Successive edits to a minibinder against peptide deformylase

The target was peptide deformylase from Alphaproteobacteria.

Target sequence: MSVLDLIFAPADILSKTANKVQNIDKTTKKFVNDMFDTMYENNGVGLAAPQVNKSLQILVMDCSPKNEKANPKVLINPKIKSFSQEEKIYEEGCLSFPGHYLEVLRPSEVKINYLDLNGKENEELFKGFESVCVQHEIDHLSGTLFVEYVSRLKRQIILKKMQKFKRFKVNKK

Starting binder sequence: MSRLARFSKELRERIVSLLKEGKYTEDNPGEGYEAVKEILSEEDRRYFSFAAFEEFFIANVLLNQ

None of these binders was made or assayed, and every structure and effect on binding described here is a computed prediction.

The first round combined Ser2→Thr and Arg3→Leu in the binder's N-terminal loop, and the pair was predicted to diminish binding. Ser2 had formed a backbone hydrogen bond with target Gly93. Arg3 had packed against target Asn43 and Val45 and hydrogen-bonded to the backbone of target Asp62 and Ser64, which a leucine side chain cannot do. The edited binder could not be placed with confidence, and neither edit could be blamed alone. The starting design remained the current lead.

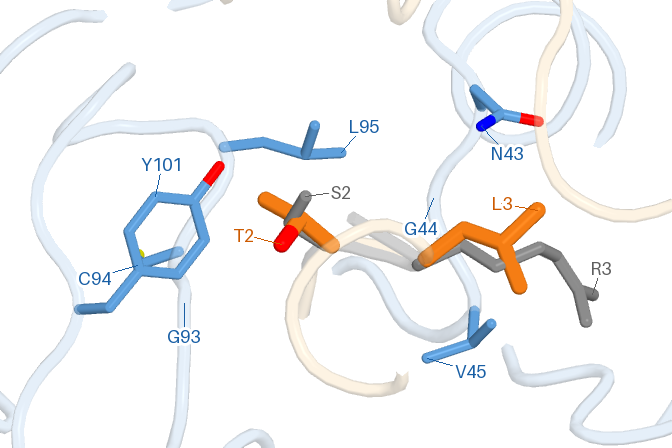
Ser2→Thr and Arg3→Leu near target Asn43, Val45 and Gly93, with old side chains in gray, new ones in orange and target residues in blue. Here and below, any dashes link polar atoms that lie close in one sampled model; the discussion ignores those that don't recur across predictions.

In the second round, Asn64→Glu in the binder's fourth helix left predicted binding essentially unchanged. Asn64 had no stable partner, whereas the glutamate formed a salt bridge with target Lys161. Binder Gln65, however, lost its hydrogen bonds and packing with that same lysine, so one interaction may simply have replaced another. The edit was not kept.

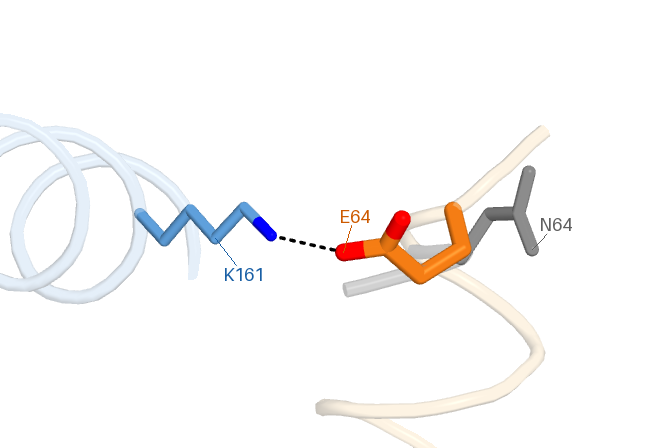
Asn64→Glu beside target Lys161.

Arg12→Met, in the binder's first helix, was predicted to diminish binding sharply in the third round. The arginine had formed a salt bridge with target Glu91 and packed against target Tyr101. Methionine is long and flexible but uncharged, and the complex no longer had a reliable predicted arrangement. The edit was discarded.

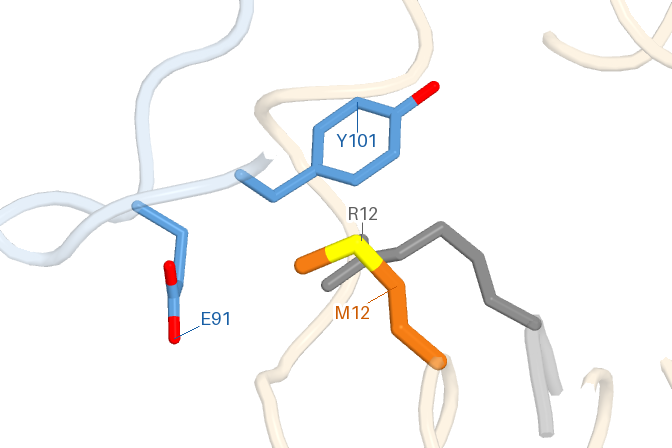
Arg12→Met with target Glu91 and Tyr101.

The fourth round tried Arg12→Gln, which was also predicted to diminish binding greatly and was dropped. Glutamine can donate hydrogen bonds, but it has neither the reach of arginine nor a charge to pair with target Glu91. The binder's position again became uncertain, suggesting that polarity alone was insufficient here.

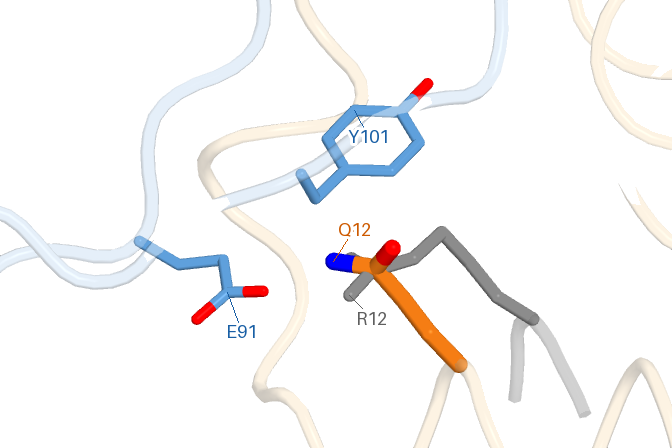
Arg12→Gln with target Glu91 and Tyr101.

The fifth round introduced Arg6→Leu in the N-terminal loop and was predicted to boost binding. Both residues packed against target Phe129, so the binder gained no new partner. A plausible reading is that a compact hydrocarbon side chain suited the aromatic ring better than a flexible, charged one. This design became the current lead.

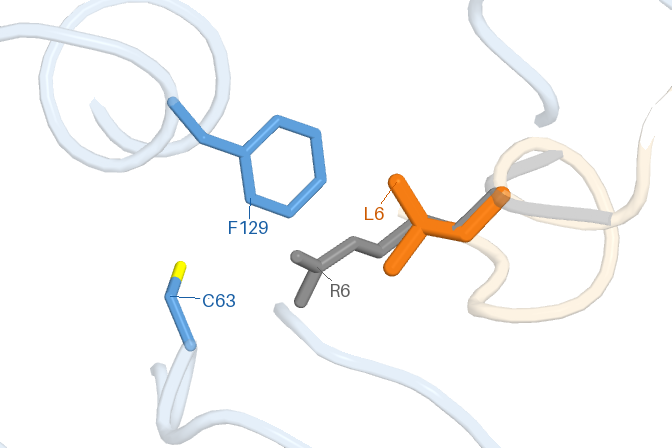
Arg6→Leu near target Cys63 and Phe129.

Arg12→Asn followed in the sixth round, with a prediction of severely diminished binding. Short and neutral, asparagine could not reproduce the salt bridge to target Glu91 and was probably ill suited to reaching target Tyr101. No dependable binding mode emerged, and Arg12 was retained.

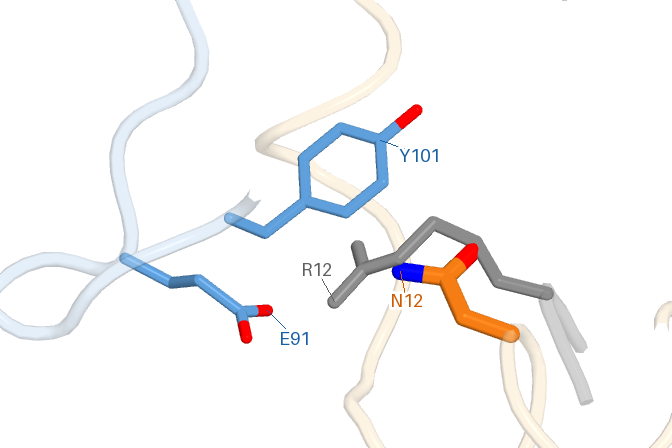
Arg12→Asn with target Glu91 and Tyr101.

The seventh round paired Arg12→Ala with Leu62→Met, and together they were predicted to diminish binding markedly. Alanine removed nearly all of the side chain that had engaged target Glu91 and Tyr101, while Leu62, in the fourth helix, had rested against target Phe168. The binder could not be positioned reliably. Given the earlier rounds, losing the arginine could have sufficed, leaving the effect of Met62 unknown. Neither edit was kept.

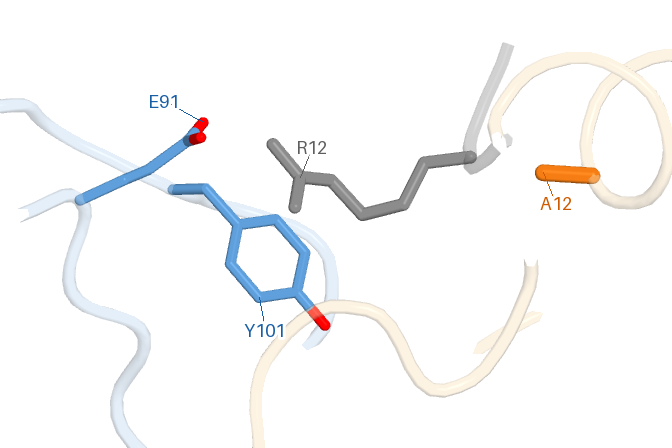
Arg12→Ala with target Glu91 and Tyr101.

In the eighth round, Glu55→Asn in the fourth helix was predicted to boost binding. In the current lead, the glutamate had packed against target Phe8, Pro98 and Phe165, although its initial salt bridge to target Lys169 was no longer seen. Asparagine gave up Phe8, stayed against Pro98 and Phe165, and hydrogen-bonded to Lys169. A neutral amide may have been easier to accommodate on this largely nonpolar patch while still offering the lysine a partner. The edit joined Leu6 in the current lead.

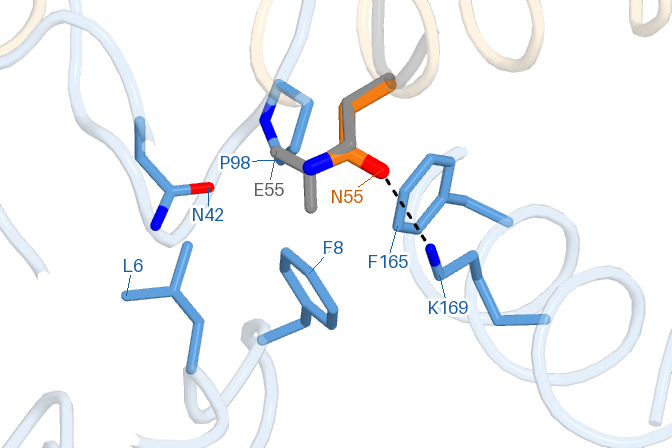
Glu55→Asn among target Phe8, Pro98, Phe165 and Lys169.

Leu6→Ile, the edit of the ninth round, was predicted to diminish binding. Isoleucine still packed against target Phe129, though elsewhere binder Glu43 lost contact with target Lys66. The two side chains are similarly hydrophobic, so branching closer to the backbone may have fitted the loop less well, but the contacts did not settle the cause. Leucine stayed.

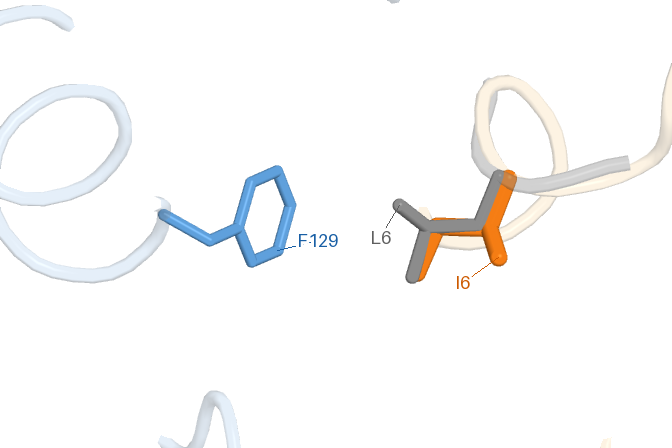
Leu6→Ile against target Phe129.

The tenth round made the edit Ser2→Arg, for which binding was predicted to diminish steeply. Arginine kept the backbone hydrogen bond and packing with target Gly93 and also reached target Cys94, Leu95 and Tyr101. Meanwhile, binder Phe56 lost its packing against Tyr101. The bulky, charged side chain appeared to crowd the site at the expense of an aromatic contact, and it was not adopted.

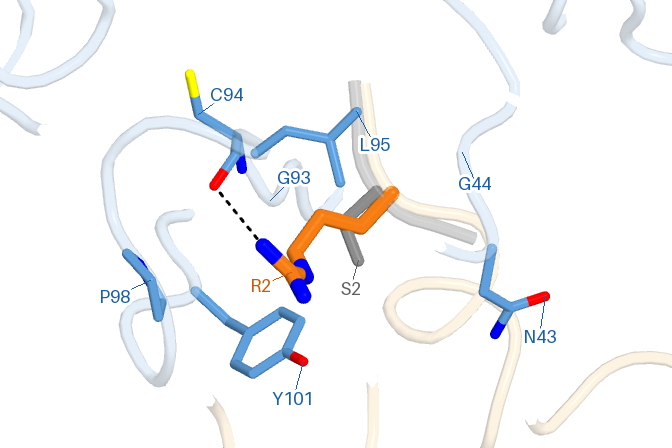
Ser2→Arg near target Gly93, Cys94, Leu95 and Tyr101.

Asn60→Thr and Asn64→Glu, both in the fourth helix, were together predicted to boost binding in the eleventh round. Threonine kept the packing against target Gly99 but lacked the asparagine's hydrogen bond to that residue's backbone, and binder Ala59 gained contact with target Pro98. Glu64 again took over target Lys161 from binder Gln65, forming a salt bridge. Because Asn64→Glu alone had made little difference in an earlier design, the threonine or the combination may have seated the helix better, but Thr60 was never examined separately. Both edits passed into the current lead.

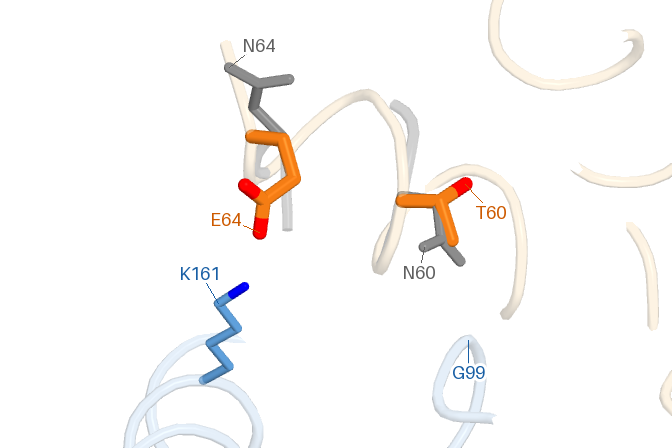
Asn60→Thr and Asn64→Glu with target Gly99 and Lys161.

The twelfth round, Glu43→Gln in the binder's third helix, had no appreciable effect on predicted binding. Both side chains packed against target Lys66. The glutamate had not formed a salt bridge there, which may explain why its charge was dispensable. The current lead was unchanged.

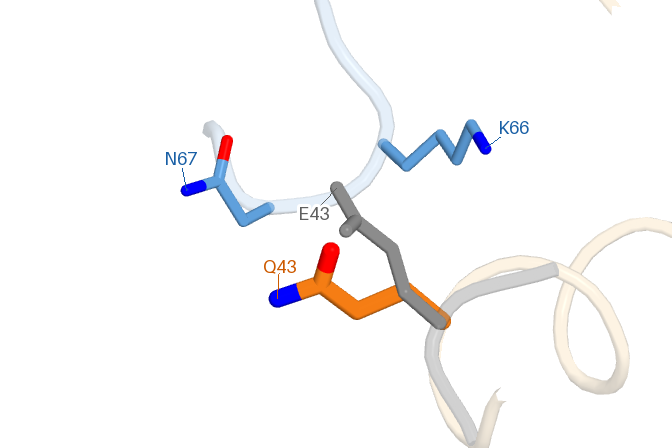
Glu43→Gln beside target Lys66 and Asn67.

Binding was predicted to diminish in the thirteenth round, which combined Leu4→Met with Phe56→Leu. In the N-terminal loop, Met4 packed against target Tyr101 as leucine had. In the fourth helix, Leu56 only grazed target Gly99 and Tyr101, whereas phenylalanine had packed against the tyrosine. Binder Ala5 also lost Tyr101, and binder Thr60 lost Gly99. This loosening pointed to the missing aromatic ring, although the edits were not separated. Both were set aside.

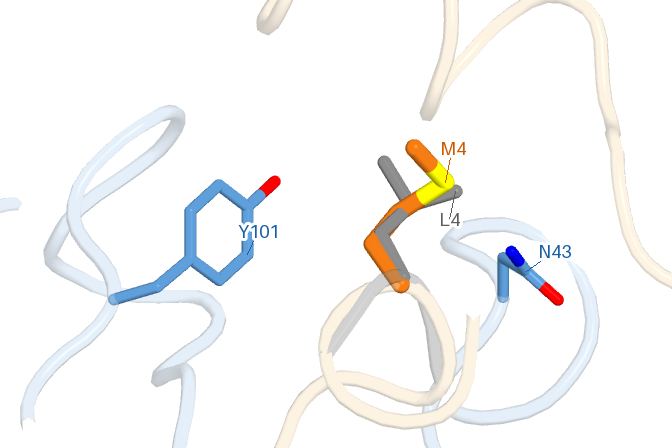
Leu4→Met near target Asn43 and Tyr101.

The fourteenth round brought together Arg12→Pro and Ile58→Val, which were predicted to diminish binding substantially. Proline made no lasting contact with the target, forfeiting both Glu91 and Tyr101, and it may also have disturbed the first helix. Val58, in the fourth helix, preserved the isoleucine's packing against target Phe165 and Phe168. The change at position 12 was thus the likelier cause, and neither edit was carried forward.

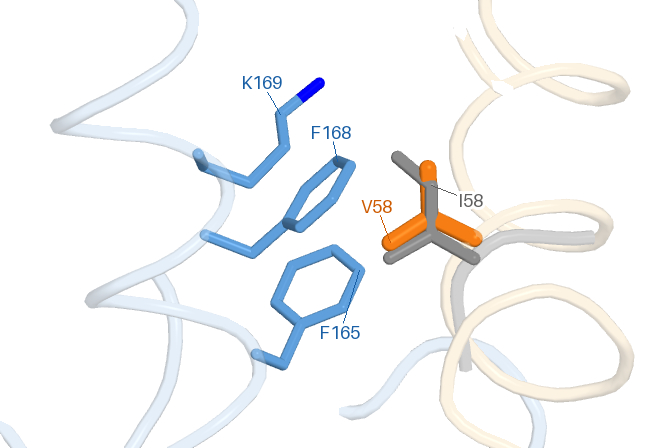
Ile58→Val near target Phe165, Phe168 and Lys169.

For Ile58→Phe with Glu64→Gln, in the fifteenth round, the prediction was diminished binding. Phe58 met the same target residues as isoleucine, Phe165 and Phe168, so its larger ring found no new partner. Neutral Gln64 lost the salt bridge and scarcely reached target Lys161. Either the added bulk or the lost charge could have been responsible, and the current lead stood.

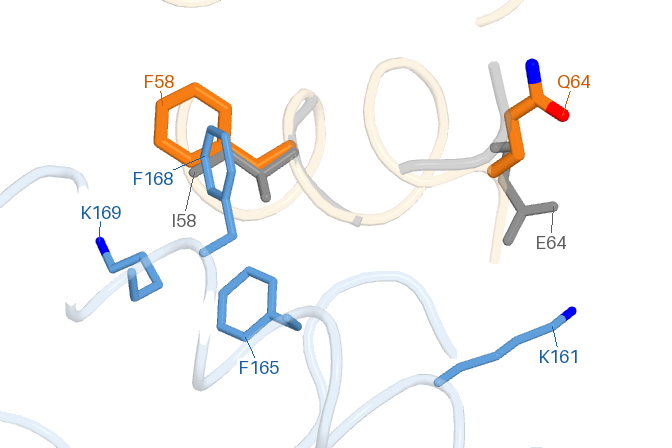
Ile58→Phe and Glu64→Gln with target Lys161, Phe165 and Phe168.

In the sixteenth round, Ala52→Asn in the fourth helix was predicted to diminish binding. Alanine had only brushed target Glu41, Asn42 and Asn43. Asparagine packed against the latter two, and binder Ser49 gained a hydrogen bond from its backbone to target Asn43. These gains did not explain the outcome, though partly burying an amide without a hydrogen bond of its own may have been costly. Alanine was retained.

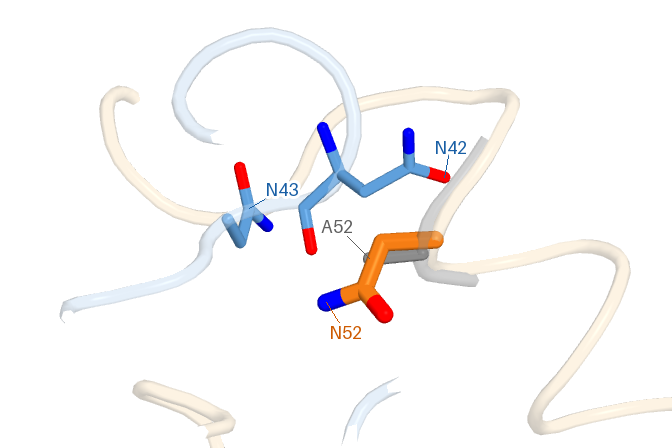
Ala52→Asn beside target Asn42 and Asn43.

Leu4→Gly was predicted to diminish binding in the seventeenth round. Leucine had packed against target Tyr101, but glycine made only glancing contact with that residue and target Asn43. Binder Ser2 gained packing against target Leu95, apparently too little to offset the missing side chain and perhaps a more flexible loop. The edit was not kept.

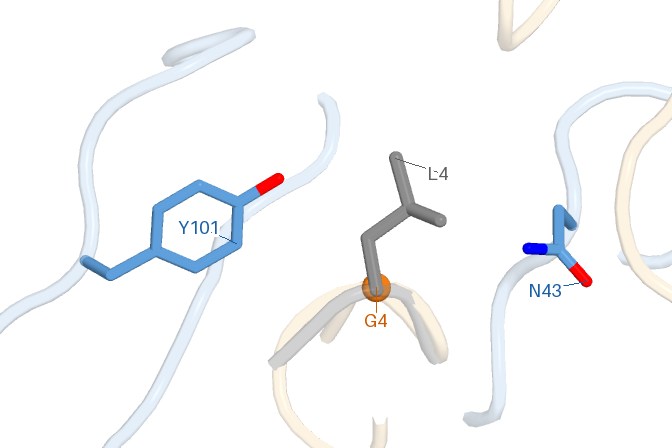
Leu4→Gly near target Asn43 and Tyr101.

The best design overall was therefore that of the eleventh round. It carried Arg6→Leu, Glu55→Asn, Asn60→Thr and Asn64→Glu, had a confidently modelled interface, and was predicted to bind far better than the starting design.

Final binder sequence: MSRLALFSKELRERIVSLLKEGKYTEDNPGEGYEAVKEILSEEDRRYFSFAAFENFFIATVLLEQ

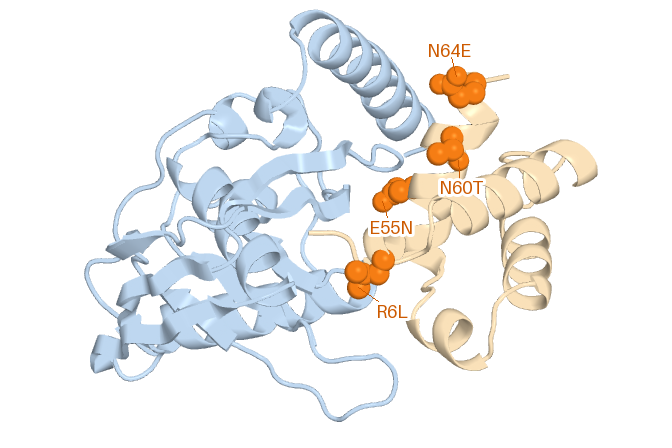
The final complex, with the target in pale blue, the binder in pale orange and the side chains that differ from the start as orange spheres.

Taken together, the predictions favored a binder that engaged this target through its N-terminal loop, Arg12 and its fourth helix. Arg12 was the clearest requirement, probably because its length and positive charge served both target Glu91 and Tyr101. In the loop, Met1 was never edited but lay against target Val45, Glu92, Phe129, Val132, Cys133 and His136, while Arg3 hydrogen-bonded to the target backbone. The predictions favored a small serine at position 2, a hydrophobic side chain at position 4 against target Tyr101, and leucine rather than arginine or isoleucine at position 6 against target Phe129.

Along the fourth helix, the favored design placed a small alanine at position 52, a neutral amide at position 55 beside target Lys169, and aromatic Phe56 against target Tyr101. Hydrophobic Ile58, Ala59 and Leu63 covered target Phe165, with Ile58 and Leu63 also meeting target Phe168. Thr60 at target Gly99 and acidic Glu64 at target Lys161 were supported as a pair. The predictions argued against replacing Arg12, thinning the packing around target Tyr101, or putting arginine at position 2 or asparagine at position 52, where added contacts came with weaker predicted binding.